# Fitting a nanobody to an AsnC/Lrp ligand-binding domain protein

The target is a transcription regulator AsnC/Lrp ligand binding domain-containing protein from Nitrososphaerota, with the sequence: MIPIGFMFIECVEGSQDELLQRIKEIPGVAYAYKLDKTYNLVVKIESDSVEKFTLAIAQIRKSGNLLNTDTMVGFKS

The starting binder is a 115-residue nanobody (VHH): QLQLVESGGGLVQAGGSMRLSCAASRNVRNYFMGWHRQAPGKQRELVAKIFIILPSYADSVKGRFTISRDNTKNTVYLQMNSLKVEDTAVYYCAADWDGGGYDYWGQGTQVTVSS

Backbone model:
Amino acid sequence: MIPIGFMFIECVEGSQDELLQRIKEIPGVAYAYKLDKTYNLVVKIESDSVEKFTLAIAQIRKSGNLLNTDTMVGFKS
Amino acid sequence: QLQLVESGGGLVQAGGSMRLSCAASRNVRNYFMGWHRQAPGKQRELVAKIFIILPSYADSVKGRFTISRDNTKNTVYLQMNSLKVEDTAVYYCAADWDGGGYDYWGQGTQVTVSS
Repeated sequence: MIPIGFMFIECVEGSQDELLQRIKEIPGVAYAYKLDKTYNLVVKIESDSVEKFTLAIAQIRKSGNLLNTDTMVGFKS
Repeated sequence: QLQLVESGGGLVQAGGSMRLSCAASRNVRNYFMGWHRQAPGKQRELVAKIFIILPSYADSVKGRFTISRDNTKNTVYLQMNSLKVEDTAVYYCAADWDGGGYDYWGQGTQVTVSS
């Protein structure tokens, strides 16, 4: 089964654009958008394997200026 | 800050089954949660890990061990079936946030498989 995820991110105020640019370059990131709430970014993650999926999650979390995240995981059918 | 407590270990005959539990002191839903083991004279090795609903296993335990979780109890489980003498080890629960290494460890629970 192929995992798909949506990570909601609360980042440091003012870092949204810089973070989006870095996150979009991470392998496995399909889309990233700004939001107008406390969670102020959302990232869609999609990979060929669980291993690649969890690597993408880890790479996003290693980005600076993240205060909190919440990730929802599902599977492609 | 985050405390992990393992339970459920003990003595079991080869071919038997055992279930380990790891109780967390608070919500671990978003952590990479893992079971590691260390046999005498050997290095600690990853046995199984789970991220939310995504499990993965060491080759030596695939098809025999199942990792699962109950987020309402902040607990992670390891179901071990078809146990072998080489599964004898201290089993540790661990939590990892960002893939840089496990940040929190339990004290371990002994599993002894006798032939």

The site spans a helix of the target, carrying Val50, Phe53, Thr54, Ile57, Ala58, Arg61 and Lys62, and a strand that runs from polar Asn68, Thr69, Asp70 and Thr71 to hydrophobic Val73 and Phe75. Numbering is sequential along each chain and follows no antibody scheme.

All structures and outcomes here are computed predictions, not measurements. Each mutant is made from and compared with the template, the best design so far.

## CDR1 and CDR2 along the strand

With R29N applied, predicted binding is about maintained, and the starting design remains the template. Binder Arg29, in CDR1, forms a salt bridge with target Asp70 and a hydrogen bond to the backbone of Thr71. Neutral asparagine cannot keep the salt bridge, which suggests that the charge is dispensable, although the mutant has no reliable pose.

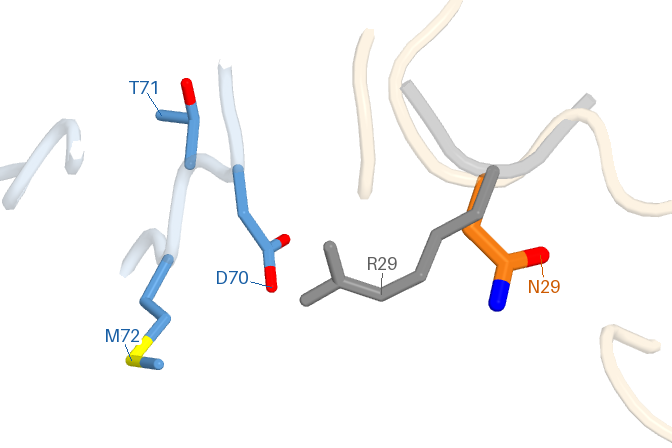
R29N beside target Asp70 and Thr71, with the old side chain in gray, the new one in orange and target residues in blue. In every panel, a dashed line is a polar contact in that particular model; the description keeps to bonds found in a majority of the models.

It seems that R29N together with I53L is unfavorable to predicted binding. Binder Ile53, in CDR2, rests against target Val73 and Phe75. The new contacts are uncertain, but since R29N alone is tolerated, suspicion falls on the leucine or on the combination.

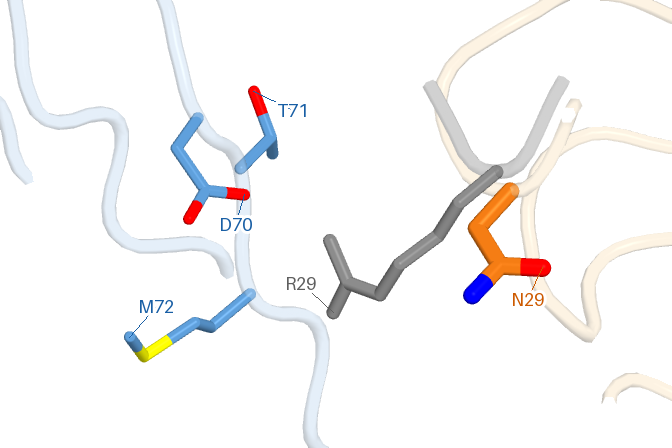
The R29N substitution of this pair, with target Asp70, Thr71 and Met72.

For R29G with I52D, the computed verdict is a loss. Glycine removes the side chain that pairs with target Asp70, while aspartate puts a charge where binder Ile52 lies against target Thr71 and Val73. Burying a carboxylate is usually costly, but the mutant cannot be placed with confidence, and either substitution could be responsible.

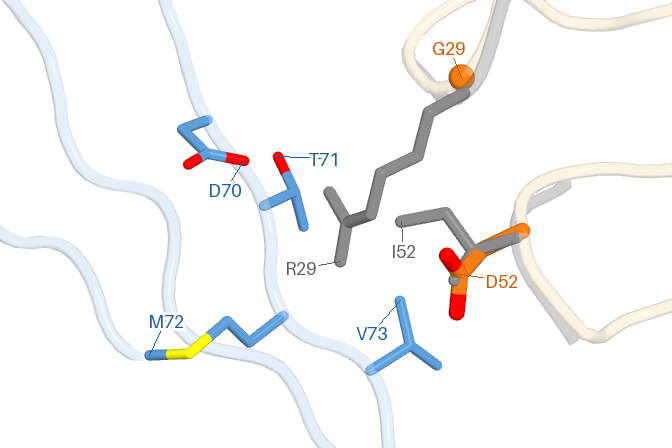
I52D and R29G near target Asp70, Thr71 and Val73.

Relative to the template, F51K with I53L makes a poorer predicted binder. Binder Phe51, in CDR2, spans helix and strand, touching target Phe53, Thr54, Ile57, Arg61 and Thr71. Lysine would replace its broad ring with a flexible chain and bring a positive charge near Arg61. That is a plausible cost, though the pose is unresolved and I53L may contribute.

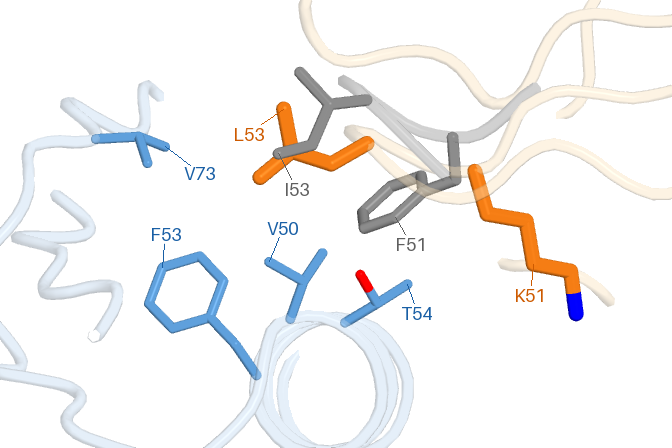
F51K and I53L, with the old binder laid onto the new pose, beside target Val50, Phe53, Thr54 and Val73.

## CDR3 against the helix

W97F with G99Y is a probable wash in the model, and the template stays. Binder Trp97 leans on target Arg61 and hydrogen-bonds to it through its own backbone, while binder Gly99 only grazes target Ala58 and Lys62. A smaller aromatic ring may suffice at position 97, or the two substitutions may offset each other. No dependable structure settles the matter.

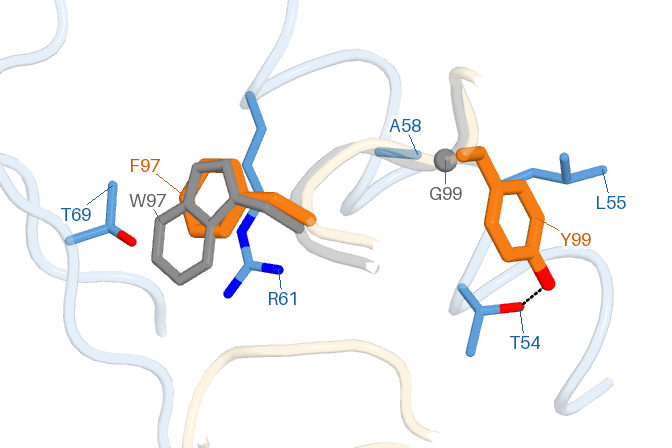
G99Y and W97F with target Thr54, Ala58, Arg61 and Thr69.

## The hydrophobic patch and the surroundings of target Arg61

Following I53L alone, the target is expected to be bound worse than by the template. Leucine matches isoleucine in size but branches farther from the backbone, so it may fit target Val73 and Phe75 less well in this template. Its position is uncertain, but the substitution could account for part of the loss in both earlier pairs that contain it.

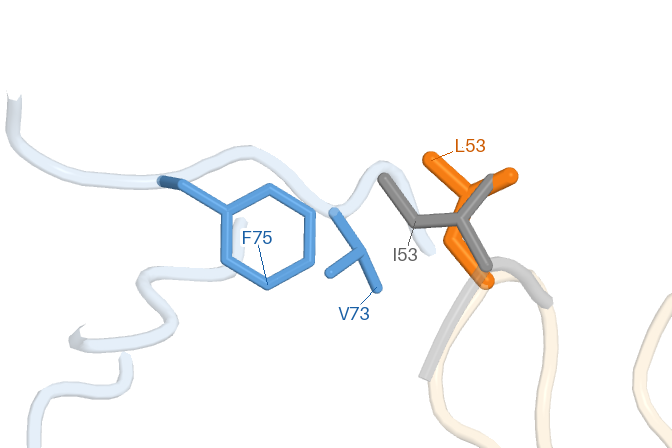
I53L beside target Val73 and Phe75.

With I53F applied, modelled binding is reduced. An aromatic ring might seem a natural partner for target Phe75, yet no trustworthy pose emerges. Hydrophobicity alone is apparently not enough at binder position 53.

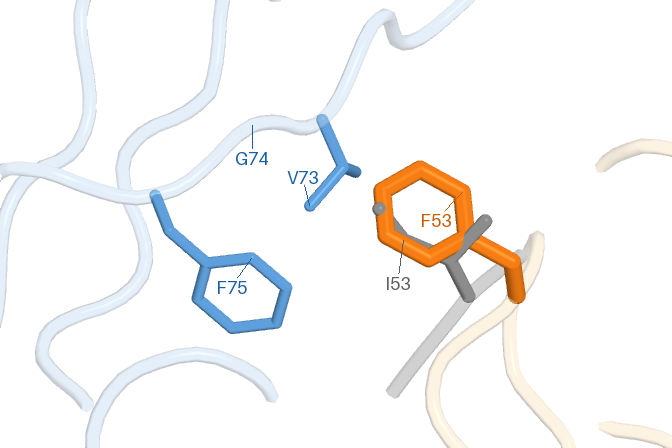
I53F with target Val73, Gly74 and Phe75.

Placed in the template, N30H with W97Q appears unfavorable to predicted binding. Binder Asn30 hydrogen-bonds to the backbone of target Thr71, and its own backbone bonds to target Arg61. Histidine may be too bulky there, and glutamine lacks the flat surface that binder Trp97 offers Arg61. The new geometry is unknown, and the two effects cannot be separated.

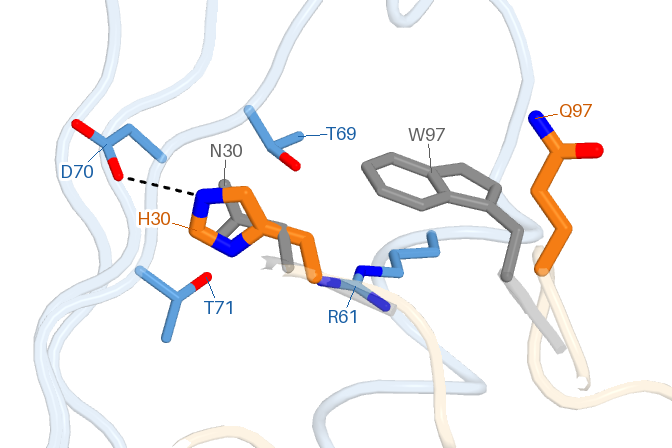
N30H and W97Q near target Arg61, Thr69, Asp70 and Thr71.

The computed verdict on F51M is a loss. Methionine keeps the position hydrophobic but gives up the rigid ring that lies among target Phe53, Thr54 and Ile57. The ring's shape probably matters, although the methionine cannot be reliably located.

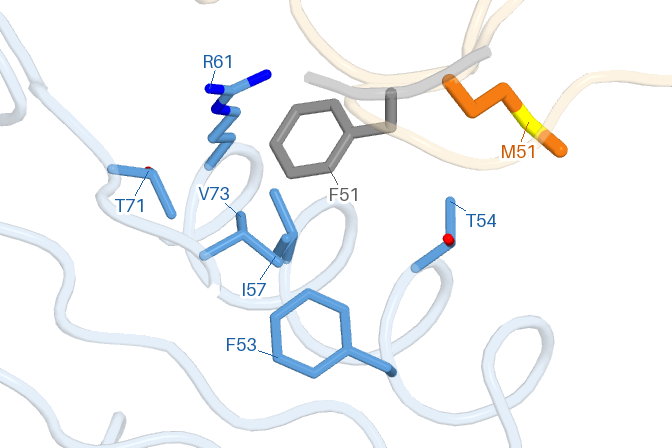
F51M among target Phe53, Thr54, Ile57, Arg61 and Thr71.

Compared with the template, F51Y with L54N gives a weaker predicted binder. Binder Leu54 contacts a hydrophobic cluster of target Pro3, Val50, Phe53, Val73 and Phe75. Both substitutions add polar groups to nonpolar side-chain positions, where they may shed water without finding partners. With the pose in doubt, neither can be singled out.

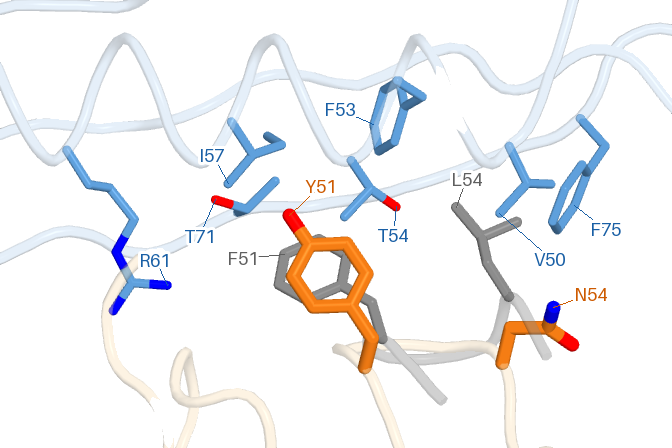
F51Y and L54N with target Val50, Phe53, Ile57 and Phe75.

I53V is a probable wash for predicted binding and is not carried forward. Its contacts are undetermined, but valine shares isoleucine's branch at the beta carbon, which leucine and phenylalanine lack. This template thus seems to prefer a compact, beta-branched residue against target Val73 and Phe75.

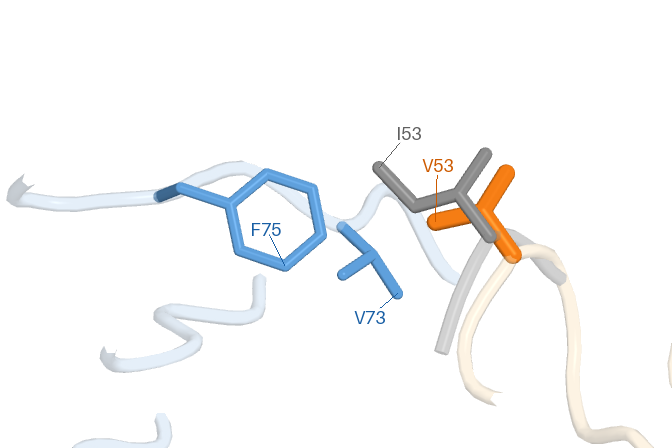
I53V beside target Val73 and Phe75.

## The polar stretch of the strand and its neighbors

Following N30D, the target is predicted to be bound far better, and this mutant becomes the template. Binder Asp30 keeps the asparagine's hydrogen bonds to target Arg61 and the Thr71 backbone. It adds hydrogen bonds to target Thr69 and Thr71 and nestles against them, Arg61 and Asp70. A carboxylate is a good acceptor for threonine hydroxyls, which plausibly outweighs the nearby negative charge of Asp70.

The whole pose also shifts. Binder Asn27 gains a hydrogen bond to target Asp70, and binder Ile52 reaches target Thr54 as binder Phe32 leaves it. Binder Phe51 exchanges target Phe53 and Arg61 for Ala58.

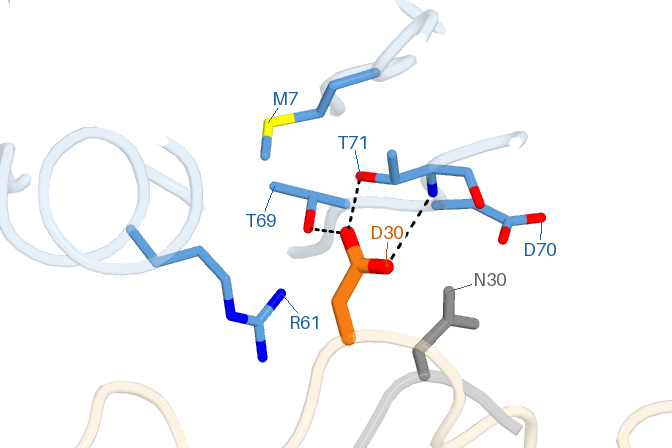
N30D with target Arg61, Thr69, Asp70 and Thr71.

With R29N and I53L applied to this template, predicted binding is enhanced, and both are carried forward. Binder Asn29 replaces the salt bridge to target Asp70 with a hydrogen bond and close packing. In the shifted pose, binder Ile53 lies against target Val50 and Phe75, whereas Leu53 meets Val73 and Phe75. Elsewhere, the backbone of binder Asn27 bonds to target Asn68, and binder Leu54 and Trp97 reach target Thr54 and Leu66, respectively.

The same pair is unfavorable in the starting design, so its value depends on Asp30, probably through the altered pose. Neither substitution can be credited separately.

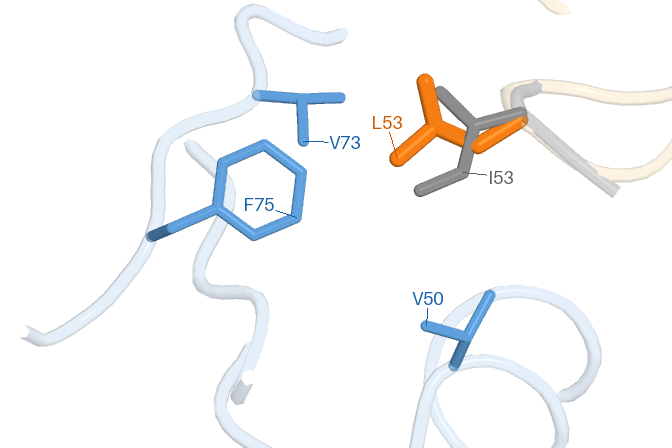
The I53L substitution of this pair, with target Val50, Val73 and Phe75.

It seems that N29L with L53Y is strongly unfavorable to modelled binding. Binder Leu29 gives up the hydrogen bond to target Asp70 and lies against Thr71 and Val73, while binder Tyr53 keeps target Phe75 but loses Val73. Binder Asn27 and Trp97 lose their respective contacts with target Asn68 and Leu67. Binder Asp30 gains a salt bridge to target Arg61 and escapes the charge of Asp70, but these attractive changes apparently cannot repay the lost hydrogen bonds and packing.

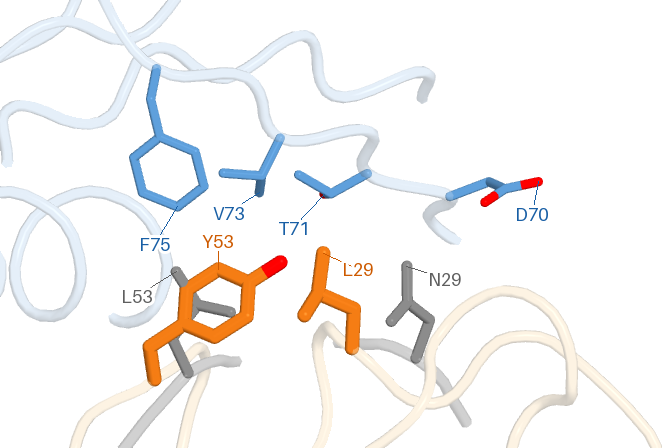
L53Y and N29L near target Asp70, Thr71, Val73 and Phe75.

For D30N with W97Y, the computed verdict is a large loss. The pair removes the carboxylate facing target Thr69 and Thr71 and shrinks the ring that covers target Arg61, Leu66, Leu67 and Asn68. The earlier N30D result makes the reversal a likely cause, but there is no credible pose, and tyrosine's share is unknown.

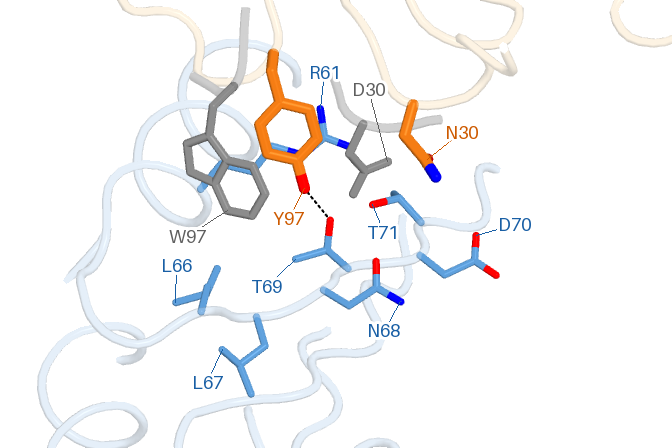
D30N and W97Y with target Arg61 and Leu66 through Thr71.

Relative to the template, D30G makes a far poorer predicted binder. Glycine retains only the backbone hydrogen bond to target Arg61. Binder Asn29 picks up target Thr71, but binder Asn27, Trp97 and Asp98 lose interactions with target Asn68, Leu67 and Lys62, respectively. The aspartate side chain therefore appears to help seat both CDR1 and CDR3.

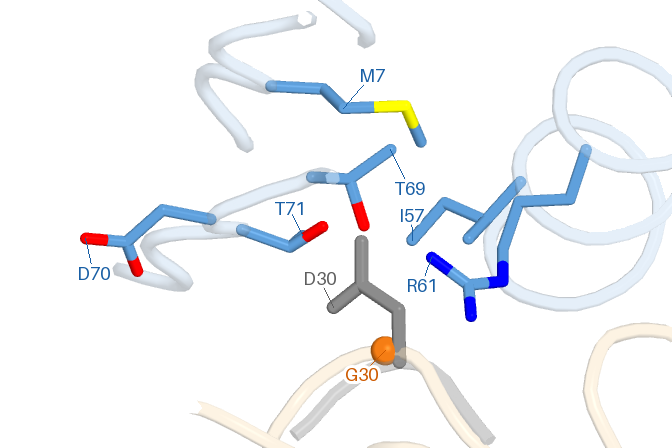
D30G beside target Arg61, Thr69, Asp70 and Thr71.

## The interface as a whole

The best design carries R29N, N30D and I53L. Its interface is modelled with confidence, and it is predicted to bind far better than the starting design.

Its sequence is: QLQLVESGGGLVQAGGSMRLSCAASRNVNDYFMGWHRQAPGKQRELVAKIFILLPSYADSVKGRFTISRDNTKNTVYLQMNSLKVEDTAVYYCAADWDGGGYDYWGQGTQVTVSS

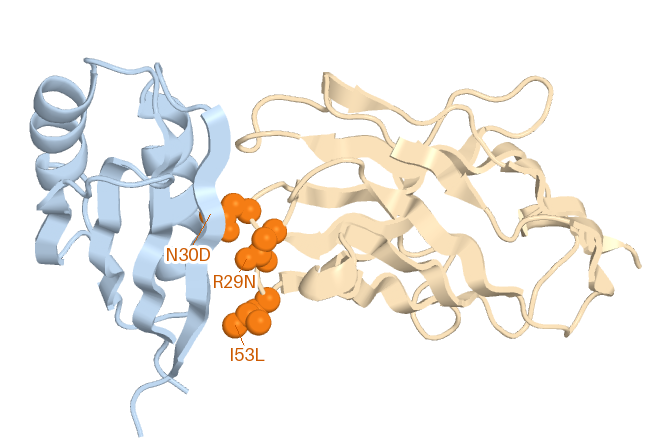
The final complex, with the target in pale blue, the binder in pale orange and the side chains that differ from the start as orange spheres.

Above all, the predictions favor aspartate at binder position 30, hydrogen-bonded to target Thr69 and Thr71. Asparagine and glycine fare far worse there. Target Asp70 needs no positive partner and is served by the neutral amides of binder Asn27 and Asn29.

In CDR2, the predictions favor hydrophobic side chains: Phe51, Ile52 and Leu54 against the target helix, and an aliphatic residue at position 53 against target Val73 and Phe75. Isoleucine or valine suits that position in the starting design, while leucine suits it alongside Asn29 and Asp30. In CDR3, Trp97 covers target Arg61 and the start of the strand, and Asp98 forms a salt bridge with target Lys62, although no mutant isolates either binder residue.

The predictions disfavor methionine at binder position 51 and phenylalanine at 53. On the weaker evidence of paired substitutions, they also argue against polar or charged groups at 51, 52 and 54, and against leucine at 29 combined with tyrosine at 53.